Client: The target is a phasin domain-containing protein from Phyllobacterium. Its largely helical site mixes greasy side chains with charged and polar ones. How can a nanobody cover the first kind while accommodating the others?

The target sequence is: MAIDWITTLQEQADFATQIAEDVNQTLDLPDLTPGQASRLYRTVEQGAQTFDRIIDEMEQHDLDVSLTAAAETIADVWTNLSVATANKVRVLQGLAPIEFPRSKDEA

The starting nanobody is: QLQLVESGGGLVQAGGSMRLSCAASGFGFILEMGWHRQAPGKQRELVAKITLFSIDHDDSVKGRFTISRDNTKNTVYLQMNSLKVEDTAVYYCAAFPVLSPTTDKYWGQGTQVTVSS

The two are predicted to dock like this:
Amino acid sequence: MAIDWITTLQEQADFATQIAEDVNQTLDLPDLTPGQASRLYRTVEQGAQTFDRIIDEMEQHDLDVSLTAAAETIADVWTNLSVATANKVRVLQGLAPIEFPRSKDEA
Amino acid sequence: QLQLVESGGGLVQAGGSMRLSCAASGFGFILEMGWHRQAPGKQRELVAKITLFSIDHDDSVKGRFTISRDNTKNTVYLQMNSLKVEDTAVYYCAAFPVLSPTTDKYWGQGTQVTVSS
């Protein structure tokens, strides 16, 4: 059965956007605990891993550049969420946030 | 403040269908929702759950029951088809929000499902 990559990426983009809204609203809560932040970070990491597996499967097919660019945009959403949640855990534990490398050298 | 409200239970003939729903309010971001059931004299058991990334069904209901979640992720449904007398139980909605203070789930009050022969 052939995979409809356009529809798949559209669903993944919508999903990542919805998760980003929920994560960012949660990160803004004043009474968030380190345990809750860690749970959120782990959840974001599971989402990033799930999307990485979709990317791996896409690479087994000859896909055009527009699909690759769309996938990179979705990957950036997961990267930004990973950074934000990891730094929230650090701050709640009394550590300074750290600067993570950008997904591209200054894009 | 925090509420899980189940609906849709009742009496149904064997072979029939029923749809349960559960609406969550006040929880914020919910990582997992699901349904458990407890028959008389038995322990509560998982029926189906839906996380952000996966759906699990107990083997005894696979192919007959379908769990789904609405676009807001705050309401979960259980479509129950080909019901059997052994499906008779109190069905409980469960939710695991990111803000849970422990690893414990939140539970609804339960809704009775009775399948008559």

Consultant: Every effect here is judged from a modelled interface, so structures and outcomes are computed, not measured. Numbering runs sequentially along each chain, with no antibody scheme.

In the binder's CDR1 loop, F29 rests on target I19, D22 and L40, and L31 on target R39 and T43. In CDR2, L52 meets target I19, while F53 covers target F15, T43, Q46 and G47. Framework K73 forms a salt bridge with target D22. In CDR3, F96, V98 and L99 lie against target R39, L40 and L29, respectively. Backbone hydrogen bonds link L99 to target Q36, and V98, S100 and T102 to target R39.

Client: Would a binder variant with H57Y and T102D be preferred over the start?

Consultant: Yes, it is predicted to bind better, and both mutations carry forward. Position 57 in CDR2 has no steady target contact either way, and 102 keeps its backbone bond to target R39. Aspartate may complement that arginine's positive charge, but neither mutation is isolated.

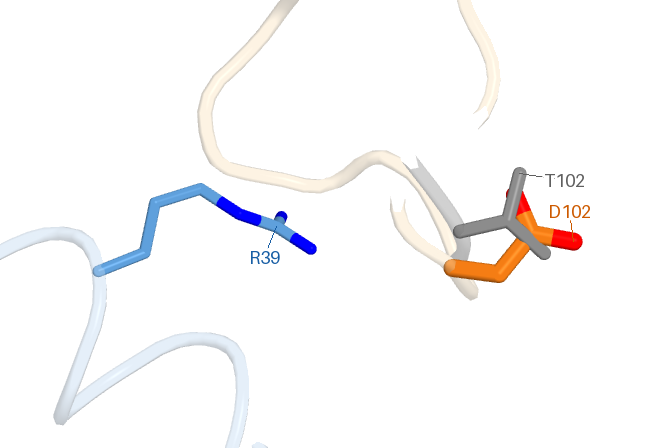
T102D is shown by target R39, with the old side chain gray, the new one orange and the target's residues blue. Throughout, dashed lines are the polar contacts of just the one model drawn; the discussion ignores those that don't recur across predictions.

Client: What does F29S do to engagement?

Consultant: Much weaker engagement is predicted. The ring lies on target I19, D22 and L40, whereas the variant has no reliable placement. Small, polar serine probably leaves that patch uncovered.

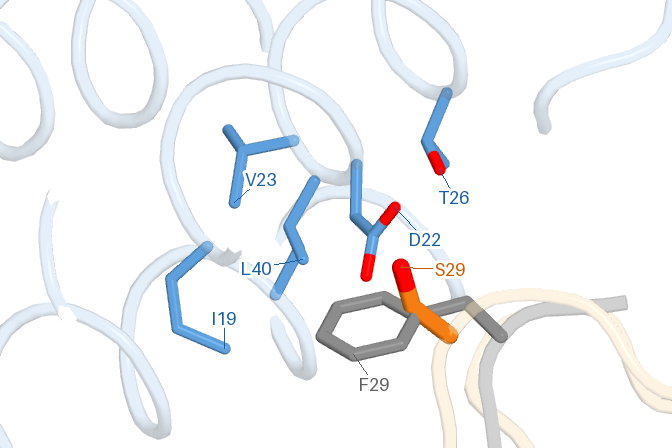
F29S is shown with target I19, D22 and L40.

Client: Is S100R with P101L an improvement?

Consultant: No, a large predicted step backward. Beforehand, S100 has a backbone bond to target R39 and P101 has no lasting contact; afterward, the pose is uncertain. Repulsion between arginines or loss of proline's stiffness could be responsible.

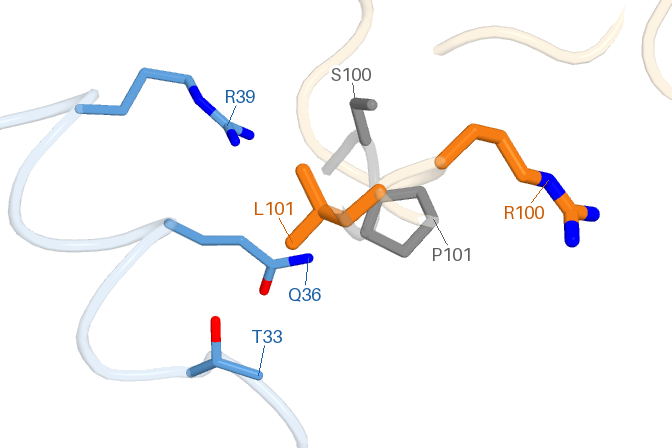
S100R and P101L are overlaid on the earlier pose, near target T33, Q36 and R39.

Client: Consider F29Y. Does it raise, lower or preserve binding?

Consultant: It sharply lowers predicted binding, leaving no dependable pose. Tyrosine adds only a hydroxyl to the ring that meets target I19, D22 and L40, so this spot may lack room for it or a partner to bond with.

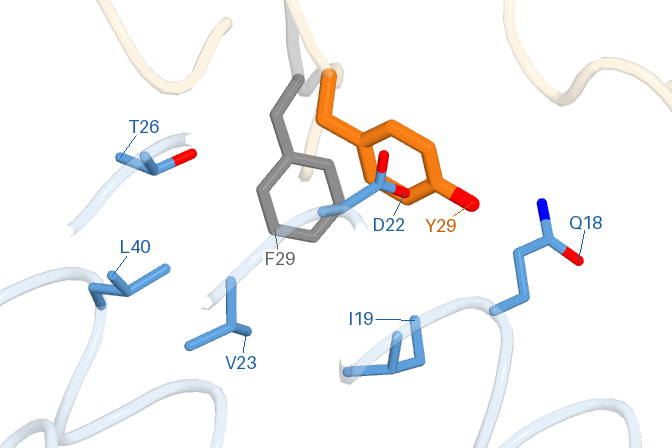
F29Y is overlaid on the earlier pose, beside target I19, D22 and L40.

Client: Following F53R, how does the binder compare with the best design so far?

Consultant: It is predicted to bind far worse. Here F53 touches target F15, T43, Q46, G47 and W78, and the variant cannot be placed with confidence. A flexible, charged chain is probably a poor substitute for a flat ring against the helix.

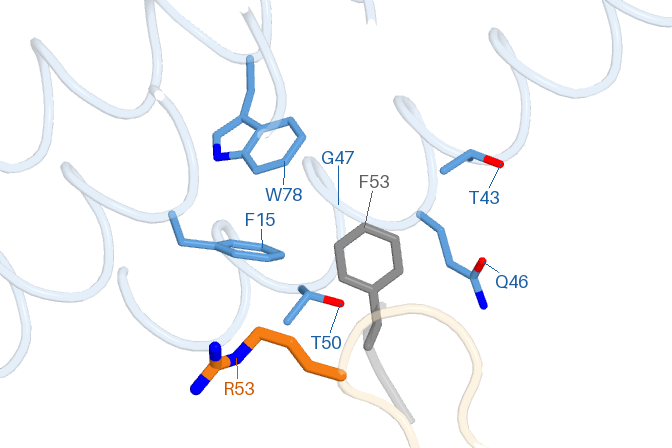
F53R is overlaid on the earlier pose, among target F15, T43, Q46, G47 and W78.

Client: Would F29L with F96L be preferred?

Consultant: No, the best design so far has better predicted binding. Binder L29 keeps target D22 but loses I19 and L40, and binder L96 no longer rests on target R39. Binder V98 gains packing on that arginine, while F53 loses target T43. Reduced coverage may explain the decline, though the mutations' shares are unclear.

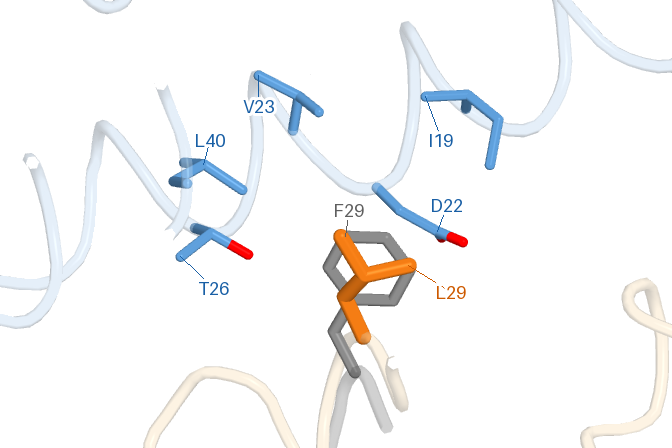
F29L is shown with target I19, D22 and L40.

Client: What consequence do you expect from L52S with V98M?

Consultant: Much weaker predicted engagement, with an unresolved pose. L52 ordinarily meets target I19, while V98 meets target L40 and bonds to R39. Serine may give up nonpolar contact, or the longer methionine may crowd the loop.

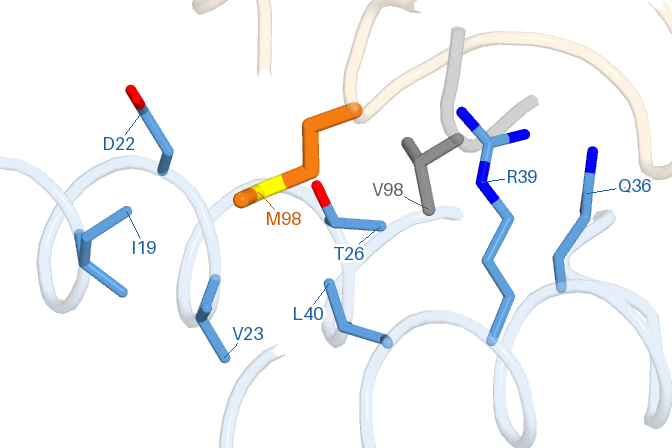
V98M is shown with target residues including Q36, R39 and L40.

Client: Does D102N improve on the best design so far?

Consultant: Yes, it is a predicted improvement, and it carries forward. Both residues make the backbone bond to target R39, so the contacts do not explain the gain. Asparagine is neutral and similar in size, which suggests that a negative charge is unnecessary here.

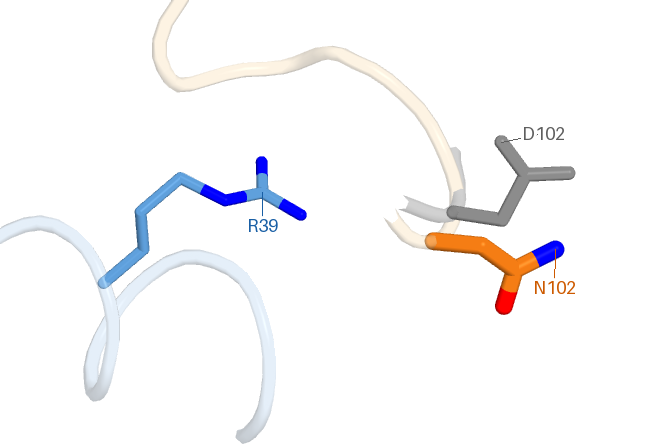
D102N is shown beside target R39.

Client: Do F53H and S100H together raise, lower or preserve binding?

Consultant: They greatly lower computed binding. No trustworthy pose replaces the one with F53 on the target's F15 patch and S100 bonded to target R39. Histidine may be too polar at 53 or too bulky at 100.

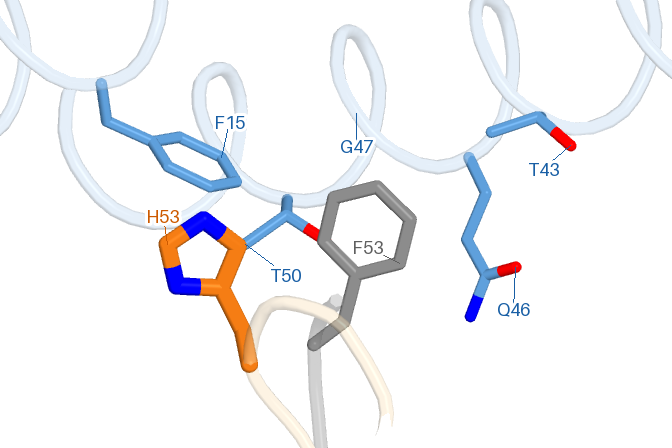
F53H is overlaid on the earlier pose, near target F15, T43, Q46 and G47.

Client: How does the binder compare after F29L with T103G?

Consultant: It is predicted to bind comparably, so neither is adopted here. Binder L29 again keeps only target D22, position 103 grazes target R39 before and after, and N102 loses its bond to that arginine. Glycine might offset the lost packing, but the contacts do not show how.

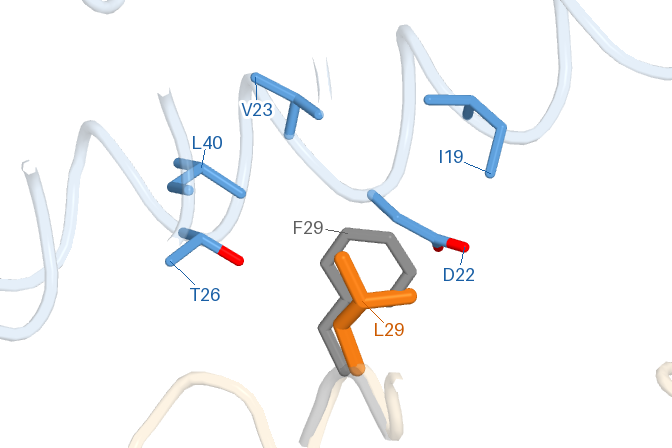
F29L is shown among target I19, D22, V23, T26 and L40.

Client: Would F29R with L31S be preferred?

Consultant: No, predicted binding is far worse, and placement is uncertain. F29 covers target I19, D22 and L40, and L31 covers target R39 and T43. Making both polar probably costs CDR1 its packing, even with an acidic partner nearby for the new arginine.

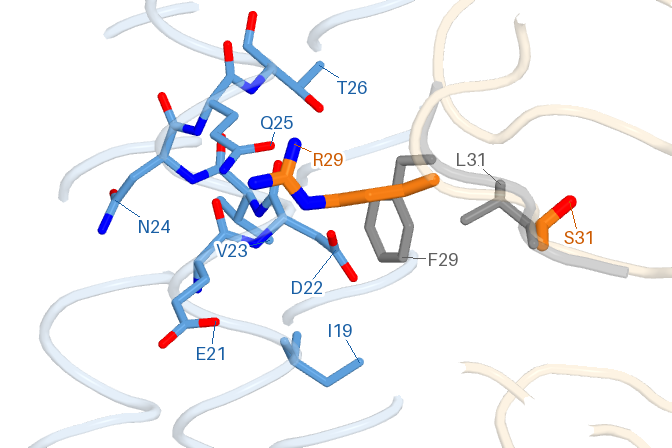
F29R and L31S are overlaid on the earlier pose, with target I19, D22 and T26.

Client: What is the outlook for F29N with V98E?

Consultant: Much weaker engagement is expected, with no credible pose. Both original residues touch target L40, and burying an amide and a carboxylate against leucine would probably cost favorable interactions with water.

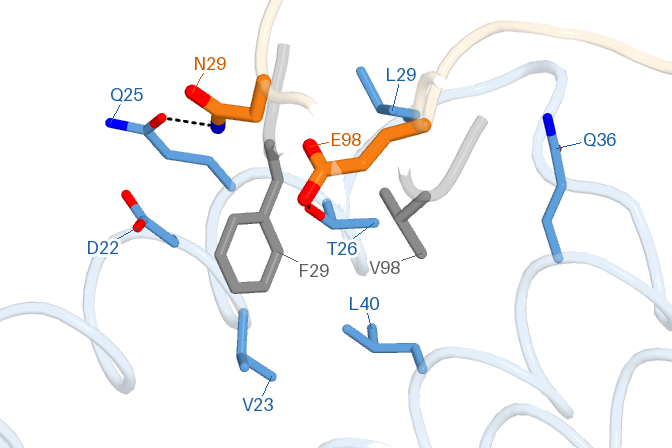
F29N and V98E are shown with target D22, T26, Q36 and L40.

Client: Is F53M with L99I an improvement?

Consultant: No, a large step backward in predicted binding, and the new contacts are uncertain. Methionine lacks the flat face F53 offers the target's F15 patch. Isoleucine branches nearer the backbone, which might disturb L99's packing on target L29 and bond to target Q36.

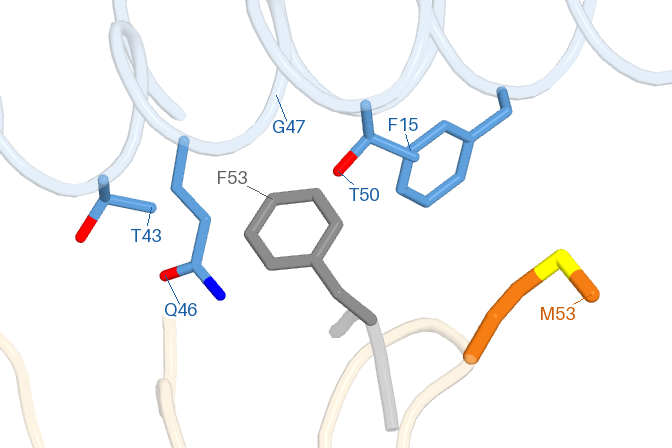
F53M is overlaid on the earlier pose, by target F15, T43, Q46 and G47.

Client: Consider L52G with L99I. Does binding rise, fall or hold?

Consultant: It falls steeply in the prediction, without a settled pose. Glycine removes the side chain touching target I19 and may loosen CDR2. Isoleucine could again fit poorly against target L29, so the cause is ambiguous.

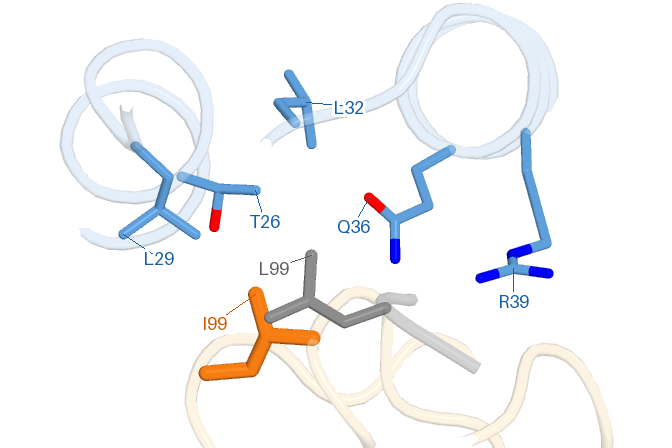
L99I is shown with target L29, L32 and Q36.

Client: Following F96L with N102D, how does the binder fare?

Consultant: It is expected to bind far worse. Position 96 loses its contact with target R39, although D102 retains the backbone bond and V98 gains target T26. Losing the ring and reversing the earlier gain at 102 may both contribute.

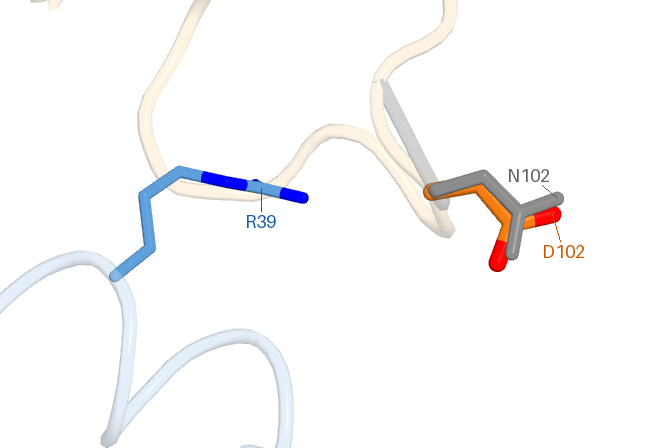
N102D is shown beside target R39.

Client: Would F96L alone be preferred?

Consultant: No, the best design so far has much stronger predicted binding. Packing between position 96 and target R39 disappears, as does N102's bond to it. An aromatic face can interact favorably with arginine's charged group and may hold it in place for the loop.

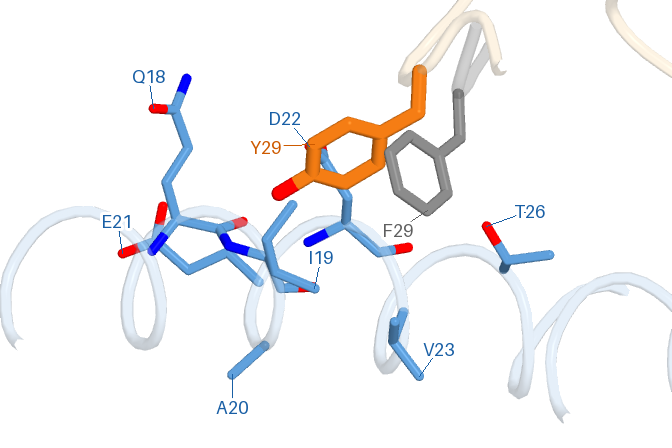
F29Y, from a variant that also carries V98P, is overlaid on the earlier pose near target I19, D22 and T26.

Client: To put that in sequence, F29Y with V98P comes just before F96L alone, from the same parent. What is its consequence?

Consultant: Much weaker predicted engagement, with no reliable pose. Tyrosine is already unfavorable on the patch of target I19, D22 and L40. Proline restricts the backbone and may disrupt V98's bond to target R39 and packing on L40. Neither this pair nor F96L carries forward.

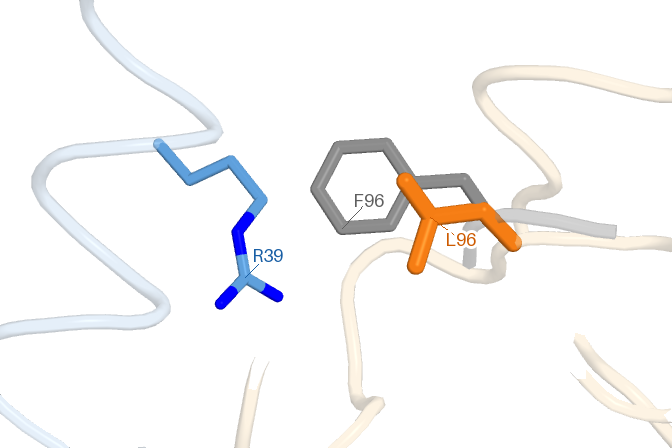
F96L is shown beside target R39.

Client: Is T103G with K105L an improvement?

Consultant: Yes, a predicted improvement, and both are kept. Position 103 still only brushes target R39, position 105 has no steady contact either way, and N102 loses its bond to target R39. The contacts do not account for the gain; a change in CDR3's preferred shape is one possibility.

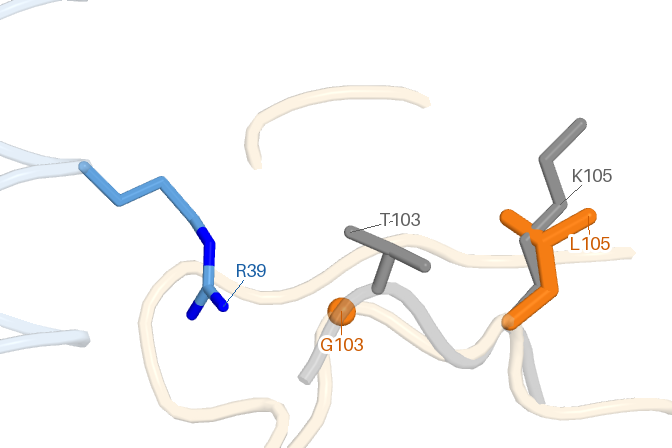
T103G and K105L are shown with target R39.

Client: Do L52D and L99I raise, lower or preserve binding?

Consultant: They lower modelled binding greatly and leave the pose in doubt. Aspartate puts charge where L52 meets nonpolar target I19, while isoleucine may upset L99's fit against target L29 and Q36. Their separate effects remain unknown.

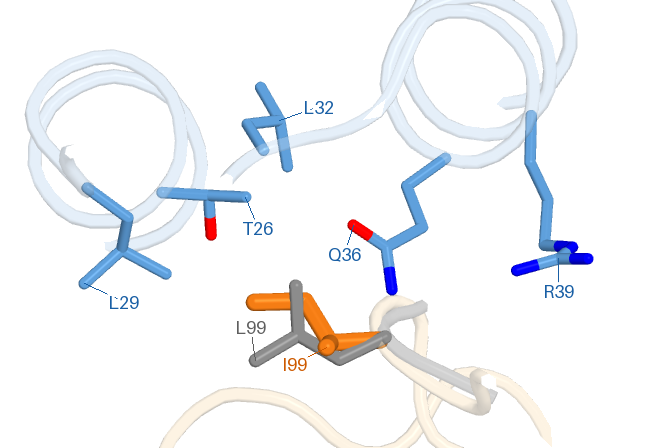
L99I is overlaid on the earlier pose, near target L29, L32 and Q36.

Client: Which design ranks highest overall?

Consultant: The one carrying H57Y, T102N, T103G and K105L. Its predicted binding is far better than the start's, with moderate confidence in the interface.

Its sequence is: QLQLVESGGGLVQAGGSMRLSCAASGFGFILEMGWHRQAPGKQRELVAKITLFSIDYDDSVKGRFTISRDNTKNTVYLQMNSLKVEDTAVYYCAAFPVLSPNGDLYWGQGTQVTVSS

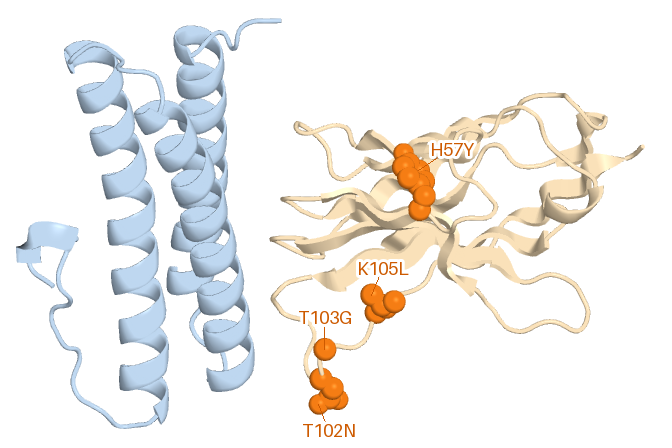
The final complex shows the target in pale blue and the binder in pale orange, with side chains that differ from the start as orange spheres.

Client: What does this target want from a binder?

Consultant: The predictions favor phenylalanine at binder 29 against target I19, D22 and L40, at 53 against target F15, T43, Q46 and G47, and at 96 against target R39. Leucine at 29 holds level only alongside T103G. They also favor retaining nonpolar L31, L52, V98 and L99, small S100, and CDR3's backbone bonds to target Q36 and R39, though that evidence comes from paired mutations. At the edge, neutral asparagine outranks aspartate at 102. They argue against putting polar or charged groups at the packing positions, even tyrosine's hydroxyl at 29, and against trading the ring at 96 for leucine.